Substitutions in a minibinder against an isochorismatase-like protein

The target is an isochorismatase-like domain-containing protein from Mycobacteriales.

Target sequence: MTEYIYDPCGVVEVEALPMAPRVSSLLGLRLGVLSNTKWNAAKLLRATVRELADQGHTFASVTYYDKHHFSSDANAELISQIAAENDVGLTAIGDCGSCCSACVNDAVRLEEAGLPTVVIVTTEFEQEARLQRESRGMAGLEPAVATHPISSLTLEQLDGRAAEIAPQALRIWC

Starting binder sequence: GSMKEIMIREVRYLLDNSDLSEEIKQFLYENWKSTIEDLDKHGRLEDPEIPKEFMEWAREVIRRA

Predicted structure:
Amino acid sequence: MTEYIYDPCGVVEVEALPMAPRVSSLLGLRLGVLSNTKWNAAKLLRATVRELADQGHTFASVTYYDKHHFSSDANAELISQIAAENDVGLTAIGDCGSCCSACVNDAVRLEEAGLPTVVIVTTEFEQEARLQRESRGMAGLEPAVATHPISSLTLEQLDGRAAEIAPQALRIWC
Amino acid sequence: GSMKEIMIREVRYLLDNSDLSEEIKQFLYENWKSTIEDLDKHGRLEDPEIPKEFMEWAREVIRRA
């Protein structure tokens, strides 16, 4: 946990937020999947779940959720629902400035609610994701990073991105 | 016109006829226009299933919003 102490320029102290406990195994766990409703976001998420299953990481359940408004924060009721119904979270896609900010915030909120969560961002937004999680007091919430772009990809190309994401998701959850 | 131009006009029409706030309409329009342009740039609009699927998806997003 990192606490920021300010210098002579006057910096507000940012209290570190606790991350949810990591898991020791995915076996028998319930996965909650939150799409921000961008084009290809749900397809990428389903490809990632399929890749994990193909590698033998089978969940007891996989439940898909959508935000009503793709560039804004998920509402508190949705965050609470996902955290209550599941054991780990997966959310996507941070592939633009406003959507990356919102996706990282959603992952921080899920972590605060006790749900260890992977947020998927692209290589072009890795630094934005870092700034966002730091400003929210959760510097340790490492995202899964997929090669940019996502929006123009075919289903086959999305399978390739899922192969990039799956090992990162395992490391982040566990 | 081009498929790109047709799709951009169609998403504008769908949003204008929705009951979403002007702020939400503008966010969706900017994102969807950019996505359609990216699809066009990469030749994806030549597959006629892509515009069809995109428009079906856009209508569903508006319905759920």
């Amino acid at each position: 946990m990192t606490e920021y102490i300010y210098d002579p320029c006057g910096v507000v102290e940012v209290e570190a937020l606790p991350m949810a406990p990591r898991v020791s195994s995915l076996l028998g766990l319930r996965l909650g999947v939150l799409s921000n409703t961008k084009w290809n976001a749900a397809k990428l998420l389903r490809a990632t779940v399929r890749e994990l299953a193909d590698q033998g990481h089978t969940f007891a359940s996989v439940t898909y959720y959508d935000k009503h408004h793709f560039s804004s924060d998920a509402n508190a009721e949705l965050i609470s629902q996902i955290a209550a119904e599941n054991d780990v979270g997966l959310t996507a896609i941070g592939d633009c400035g406003s959507c990356c900010s919102a996706c990282v915030n959603d992952a921080v909120r899920l972590e605060e609610a006790g749900l260890p969560t992977v947020v998927i961002v692209t290589t072009e937004f890795e630094q934005e994701a870092r700034l966002q999680r730091e400003s929210r007091g959760m510097a340790g919430l490492e995202p899964a990073v997929a090669t940019h772009p996502i929006s123009s990809l075919t289903l086959e190309q999305l399978d390739g991105r899922a192969a990039e994401i799956a090992p990162q998701a395992l490391r982040i959850w566990c | 016109g081009s498929m790109k131009e047709i799709m951009i006009r169609e998403v504008r029409y769908l949003l204008d006829n929705s009951d979403l706030s002007e702020e939400i309409k503008q966010f969706l329009y900017e994102n969807w226009k950019s996505t359609i342009e990216d699809l066009d740039k990469h030749g994806r609009l030549e597959d006629p299933e892509i515009p069809k699927e995109f428009m079906e998806w856009a209508r569903e997003v508006i319905r759920r919003a």

All structures and binding changes described here were computed, and none was measured.

The first mutant changed binder Glu23 to Asp in helix 2 and Ala58 to Val in helix 3. Neither residue had lasting contact with the target. Computed binding went down, and the starting design remained the parent sequence. The new side chains also stayed off the target, and an added contact between binder Arg44 and target Ser152 did not explain the decline.

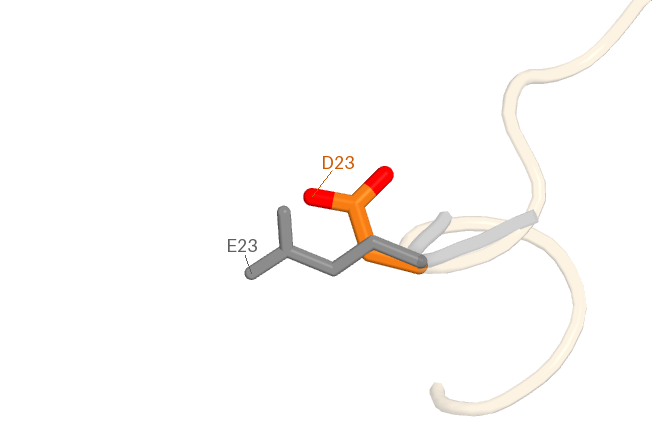
Glu23 to Asp, with no target residue near enough to draw; close-ups show old side chains in gray, new ones in orange and target residues in blue. Each close-up shows one of several predicted models, with close polar atoms joined by dashes; some don't hold up in repeat predictions, and the text doesn't count them.

Binder His42 to Ala, in helix 2, came with Asp47 to Glu in a loop. His42 had rested against target Ser152, while Asp47 had no partner. Binding was predicted to improve, and both substitutions entered the parent sequence. Ala42 only grazed target Ser152, which lost its hydrogen bond to binder Asp38 but gained contact with binder Leu39. The smaller side chain may have let the helix settle closer, although neither substitution was tested alone.

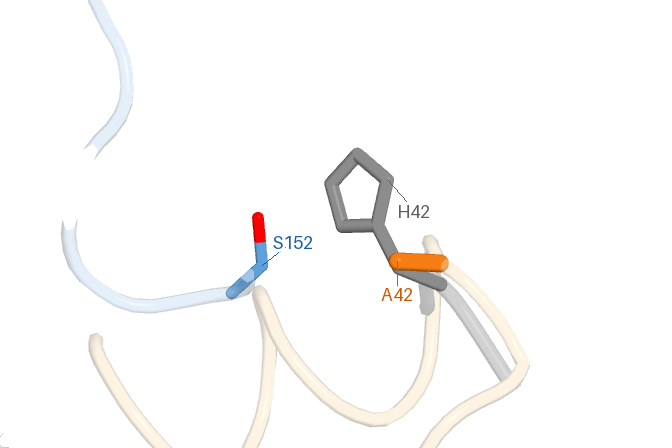
His42 to Ala, with target Ser152.

Next, Arg44 was changed to Glu. This binder loop residue had hydrogen-bonded to the backbone of target Ser152 and Leu153 and lain against Thr154. The modelled interaction became much weaker, so the arginine stayed. Glu44 merely brushed target Ser152 and Thr154. Arginine can donate hydrogen bonds to backbone carbonyls and glutamate cannot, which probably accounted for the loss.

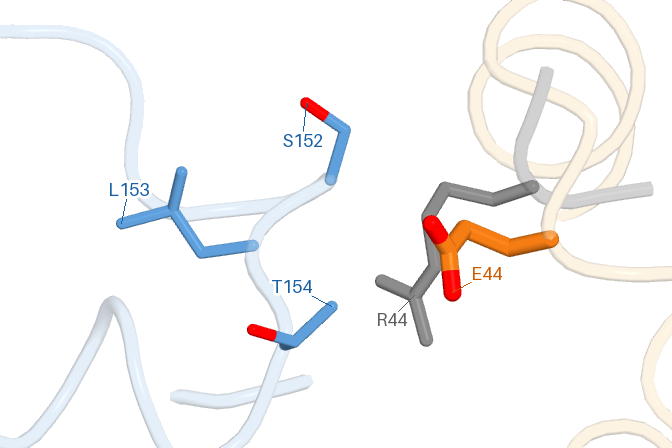
Arg44 to Glu, with target Ser152, Leu153 and Thr154.

Glu5 to Asp altered a residue in binder helix 1 that did not engage the target. Computed binding was essentially unchanged, and the parent sequence was kept. Asp5 retained the charge and likewise found no partner.

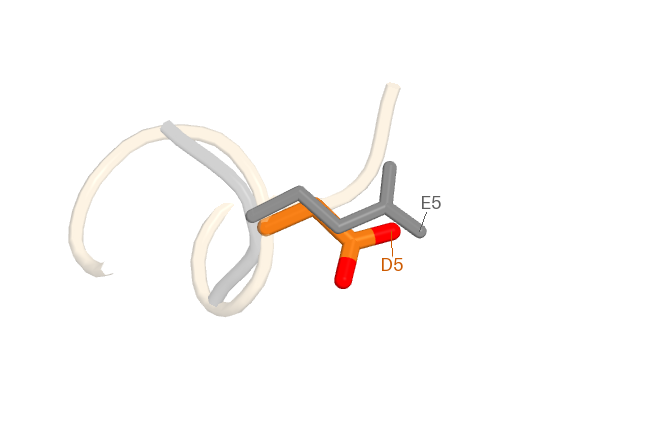
Glu5 to Asp, with no target residue in range.

Another mutant paired binder Asp19 to Lys, at a loop position without target contact, with Ala42 to Asn, where alanine had skimmed target Ser152. The pair was predicted to impair binding and was dropped. Lys19 stayed clear, while Asn42 pressed against target Ser152 and binder Leu39 lost its contact there. As with histidine, a larger residue at 42 seemed to displace the leucine, though the charge reversal at 19 may also have mattered.

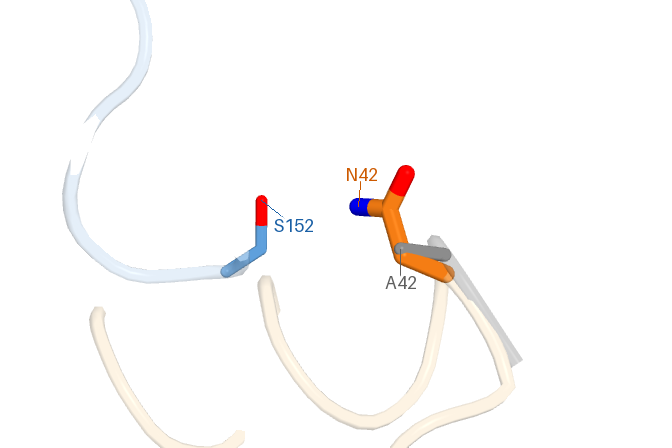
Ala42 to Asn, with target Ser152.

Binder Leu20 to Asn accompanied Trp57 to Ile. The loop leucine had no target partner, whereas Trp57 in helix 3 had leaned on target Lys38 and Trp39. Computed binding fell sharply, and neither substitution was kept. Both new residues were out of contact, the binder sat differently, and its Asp38 lost a hydrogen bond to target Ser151. Isoleucine probably could not replace the broad indole surface, although losing Leu20 may have disturbed the fold too.

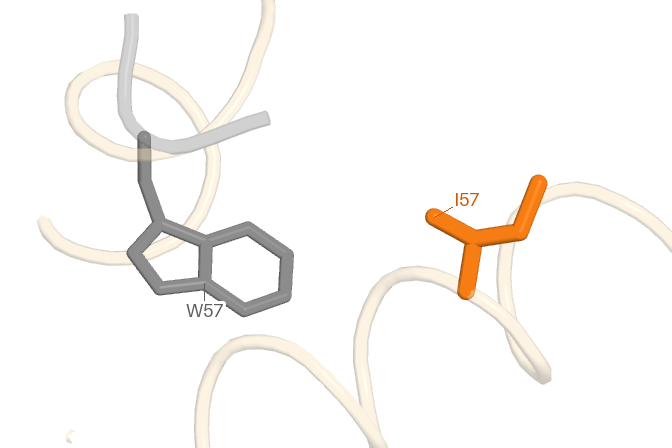
Trp57 to Ile, with the old binder overlaid on the new pose and no target residue close enough to show.

Arg44 to Thr again replaced the binder residue that gripped target Ser152, Leu153 and Thr154. A much weaker modelled interaction left the parent sequence in place. Thr44 bonded to the backbone of target Ser152 but missed the other two residues. Binder Phe27 gained contact with target His69, while binder Leu28 and Asp38 let go of target Phe70 and Ser151, respectively. A short hydrogen-bond donor apparently could not match arginine's reach.

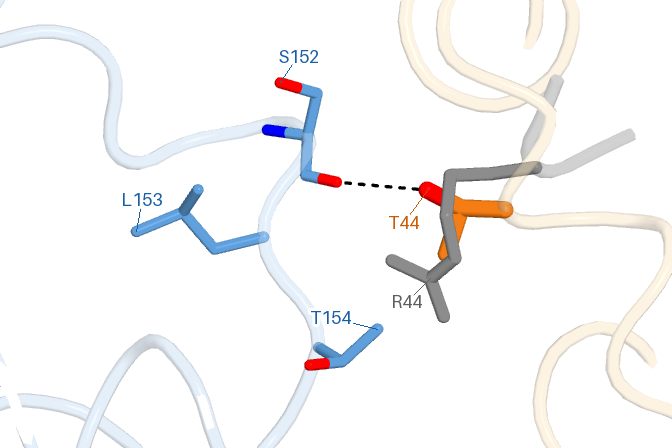
Arg44 to Thr, with target Ser152, Leu153 and Thr154.

In binder helix 3, Glu53 to Lys was combined with Val61 to Ala. Glu53 had touched target Trp39 and formed a salt bridge with Lys43, and Val61 had brushed target Thr37. Computed binding declined, and the mutant was set aside. Lys53 only grazed target Trp39, Ala61 met target Phe70, and binder Leu39 left target Ser152. A positive charge near the target's Lys43 was the likeliest cause, though it was not isolated.

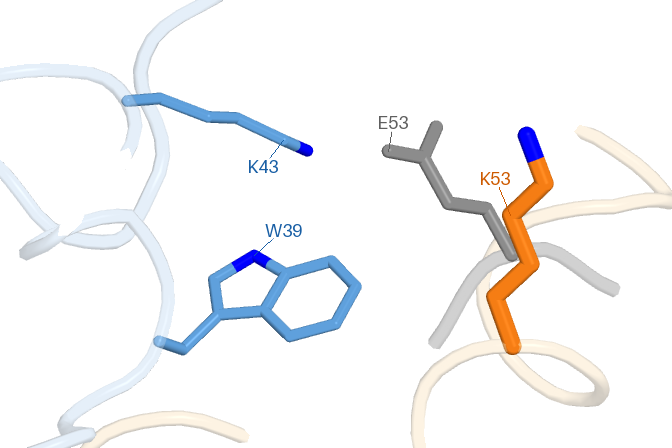
Glu53 to Lys, with target Trp39 and Lys43.

Glu30 to Asp and Trp32 to Phe both lay in binder helix 2. Glu30 had no target partner, and Trp32 had only light contact with target Phe70. The modelled interaction grew stronger, and this mutant became the parent sequence. Neither new residue held the target, but binder Leu39 reached target Trp39, binder Val61 met target Phe70, and binder Trp57 hydrogen-bonded to the backbone of target Thr37. The benefit may have been indirect, through a better fit of the helices.

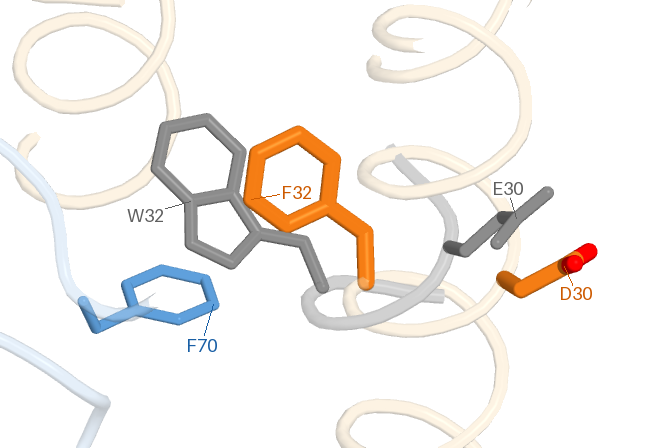
Trp32 to Phe and Glu30 to Asp, with target Phe70.

The next mutant carried binder Asn31 to Lys, in helix 2, and Arg44 to Phe. Asn31 had rested on target Phe70, and Arg44 had held the target's 152–154 loop. This was predicted to impair binding severely and was discarded. The binder moved, with Lys31 hydrogen-bonding to target Thr37 and the Asn36 backbone and lying against target Lys38. Phe44 touched only target Ser152, and binder Asp38, Leu39 and Glu53 lost their links to target Ser151, Trp39 and Lys43, respectively. Given the earlier results, removing the arginine was probably enough to explain the drop.

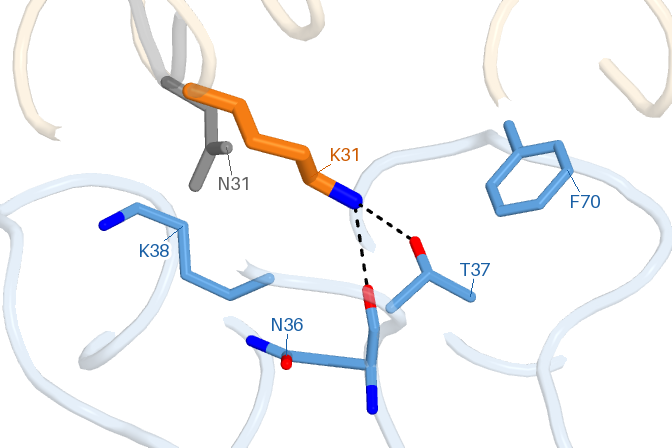
Asn31 to Lys, with target Asn36, Thr37, Lys38 and Phe70 and the old binder overlaid on the new pose.

Val61 to Gly removed a binder side chain that sat against target Phe70. Computed binding hardly moved, and valine was retained. Gly61 skimmed target His68, against which binder Arg64 now also rested. The valine contact thus seemed dispensable.

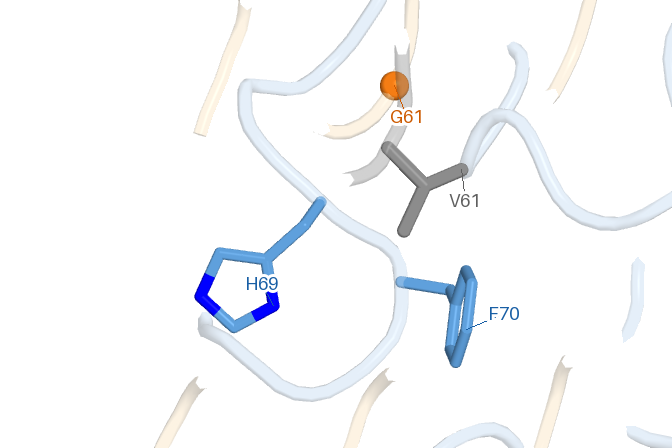
Val61 to Gly, with target His69 and Phe70.

Binder Glu53 to Gly came with Trp57 to Met. Glu53 had paired with target Lys43, while Trp57 had bonded to the target's Thr37 backbone and covered its Lys38 and Trp39. The modelled interaction weakened, so neither was carried forward. Met57 kept only target Trp39, which Gly53 scarcely reached. New contacts from binder Leu28, Asn31 and Phe32 to target His69, Lys38 and Phe70, respectively, did not compensate. Methionine lacks the indole ring and its NH donor, and glycine tends to destabilize helices, so either could have contributed.

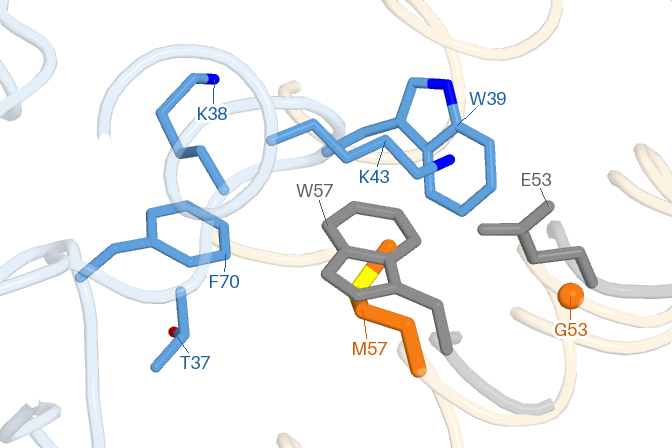
Trp57 to Met and Glu53 to Gly, with target Thr37, Lys38, Trp39, Lys43 and Phe70.

Leu28 to Trp in binder helix 2 was joined by Arg64 to Tyr in helix 3. Leu28 had contacted target Phe70, and Arg64 had touched target Thr37 and made a backbone hydrogen bond with His68. Computed binding went down, and the parent sequence stood. Trp28 still met target Phe70 and Tyr64 lay against target His68, but the hydrogen bond disappeared, as did binder Val61's contact with Phe70. The bulky rings may have crowded this patch.

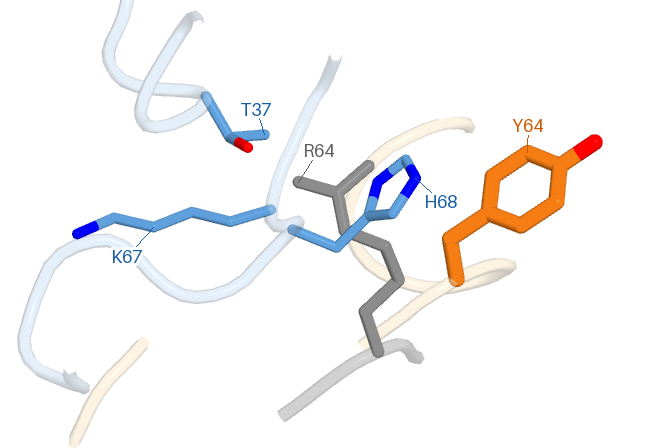
Arg64 to Tyr, with target Thr37, Lys67 and His68.

Binder Asp38 to Tyr, in helix 2, was tried with Ala65 to Val at the C-terminus. Asp38 had hydrogen-bonded to target Ser151, and Ala65 had brushed target His68 and His69. Little change in binding was predicted, and neither was adopted. Tyr38 bonded to target His148 and leaned on Pro149, while Val65 met target His69. These contacts may simply have offset the lost bond.

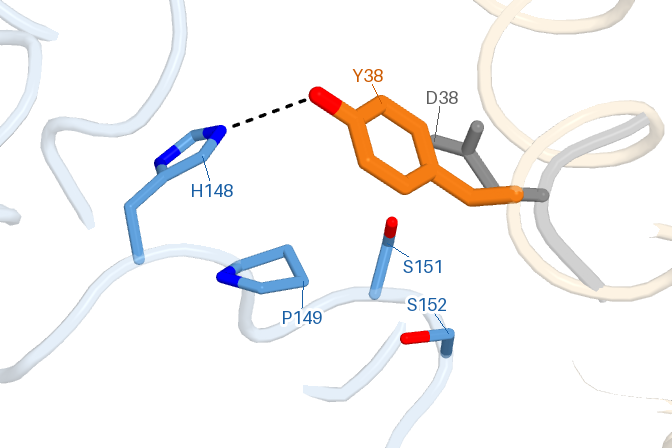
Asp38 to Tyr, with target His148, Pro149, Ser151 and Ser152.

Glu53 to Asp shortened the binder's salt-bridge partner for target Lys43. The modelled interaction stayed about as strong, and glutamate remained. Asp53 lost the bridge and only grazed target Trp39. Since lysine and glycine here had both appeared in mutants with lower computed binding, negative charge may have mattered more than the bridge itself.

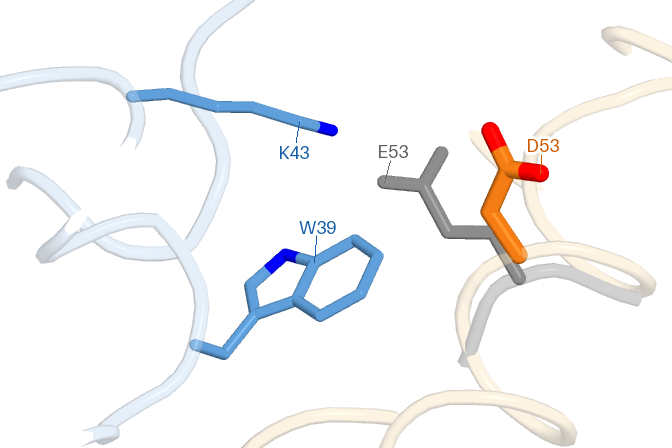
Glu53 to Asp, with target Trp39 and Lys43.

Phe54 to Met replaced a ring in binder helix 3 that lay against target Trp39. Computed binding held steady, and the parent sequence was unchanged. Met54 preserved the contact, and binder Arg64 settled against target His68. A flexible nonpolar side chain apparently sufficed.

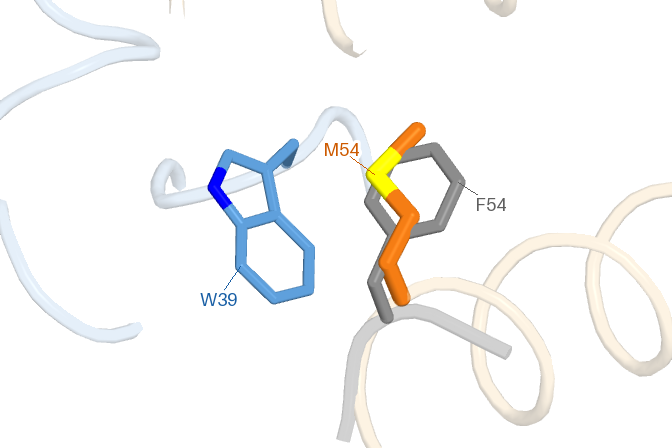
Phe54 to Met, with target Trp39.

Binder Asp38 to Phe was paired with Leu39 to Thr in helix 2. Asp38 had bonded to target Ser151, and Leu39 had spanned target Trp39 and Ser152. Computed binding dropped steeply, and the pair was rejected. Phe38 rested on target Ser152, Thr39 only brushed target Ser151 and Ser152, and binder Leu28 gained target His69. Losing the leucine's nonpolar bulk was a plausible cause, but phenylalanine also lacked the hydrogen bonding that aspartate and tyrosine had offered.

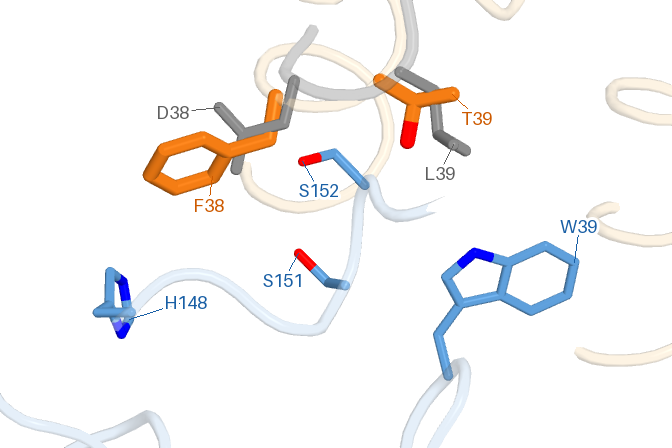
Asp38 to Phe and Leu39 to Thr, with target Trp39, His148, Ser151 and Ser152.

Ile24 to Leu changed a residue in binder helix 2 that had no lasting target contact in the parent sequence. The substitution was predicted to improve binding and was kept. Leu24 only lightly touched target Ser71, too little to explain the gain. Leucine's greater preference for helices may have helped.

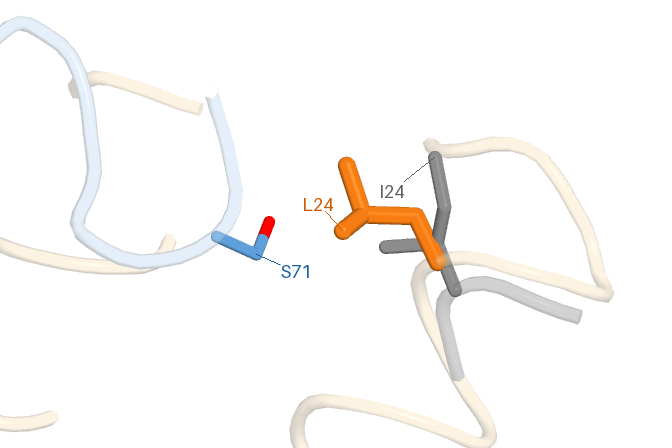
Ile24 to Leu, with target Ser71.

That mutant was the best overall, with a confidently modelled interface and much stronger predicted binding than the start. It carried Ile24 to Leu, Glu30 to Asp, Trp32 to Phe, His42 to Ala and Asp47 to Glu.

Final binder sequence: GSMKEIMIREVRYLLDNSDLSEELKQFLYDNFKSTIEDLDKAGRLEEPEIPKEFMEWAREVIRRA

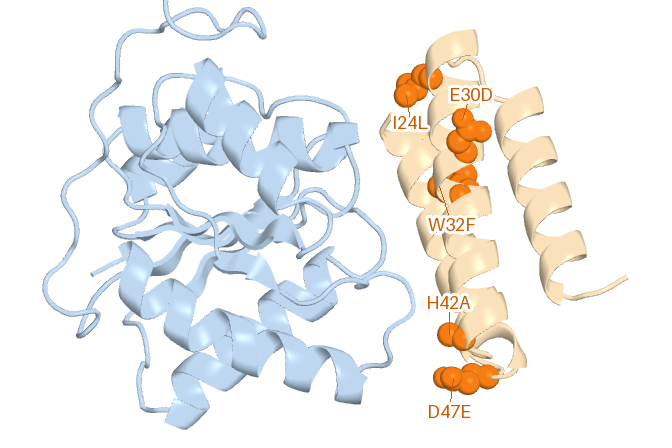
The final complex, with the target in pale blue, the binder in pale orange and side chains that differ from the start as orange spheres.

The predictions most clearly favored arginine at binder position 44, a long donor reaching the backbone of target Ser152 and Leu153. Around target Trp39, they favored tryptophan at binder position 57, leucine at 39 and a sizeable nonpolar residue at 54, with Thr35 alongside, although the evidence for 57 and 39 came from paired substitutions. Target Phe70 was covered by binder Phe27, Leu28, Asn31 and the dispensable Val61, while binder Arg64 bonded to target His68.

Elsewhere in the binder, the predictions leaned toward an acid at 53, a hydrogen-bonding residue at 38, a small one at 42 and leucine at 24. They argued against replacing Arg44, shrinking Trp57 or Leu39, placing a positive charge opposite target Lys43, or introducing large rings at 28 and 64 together.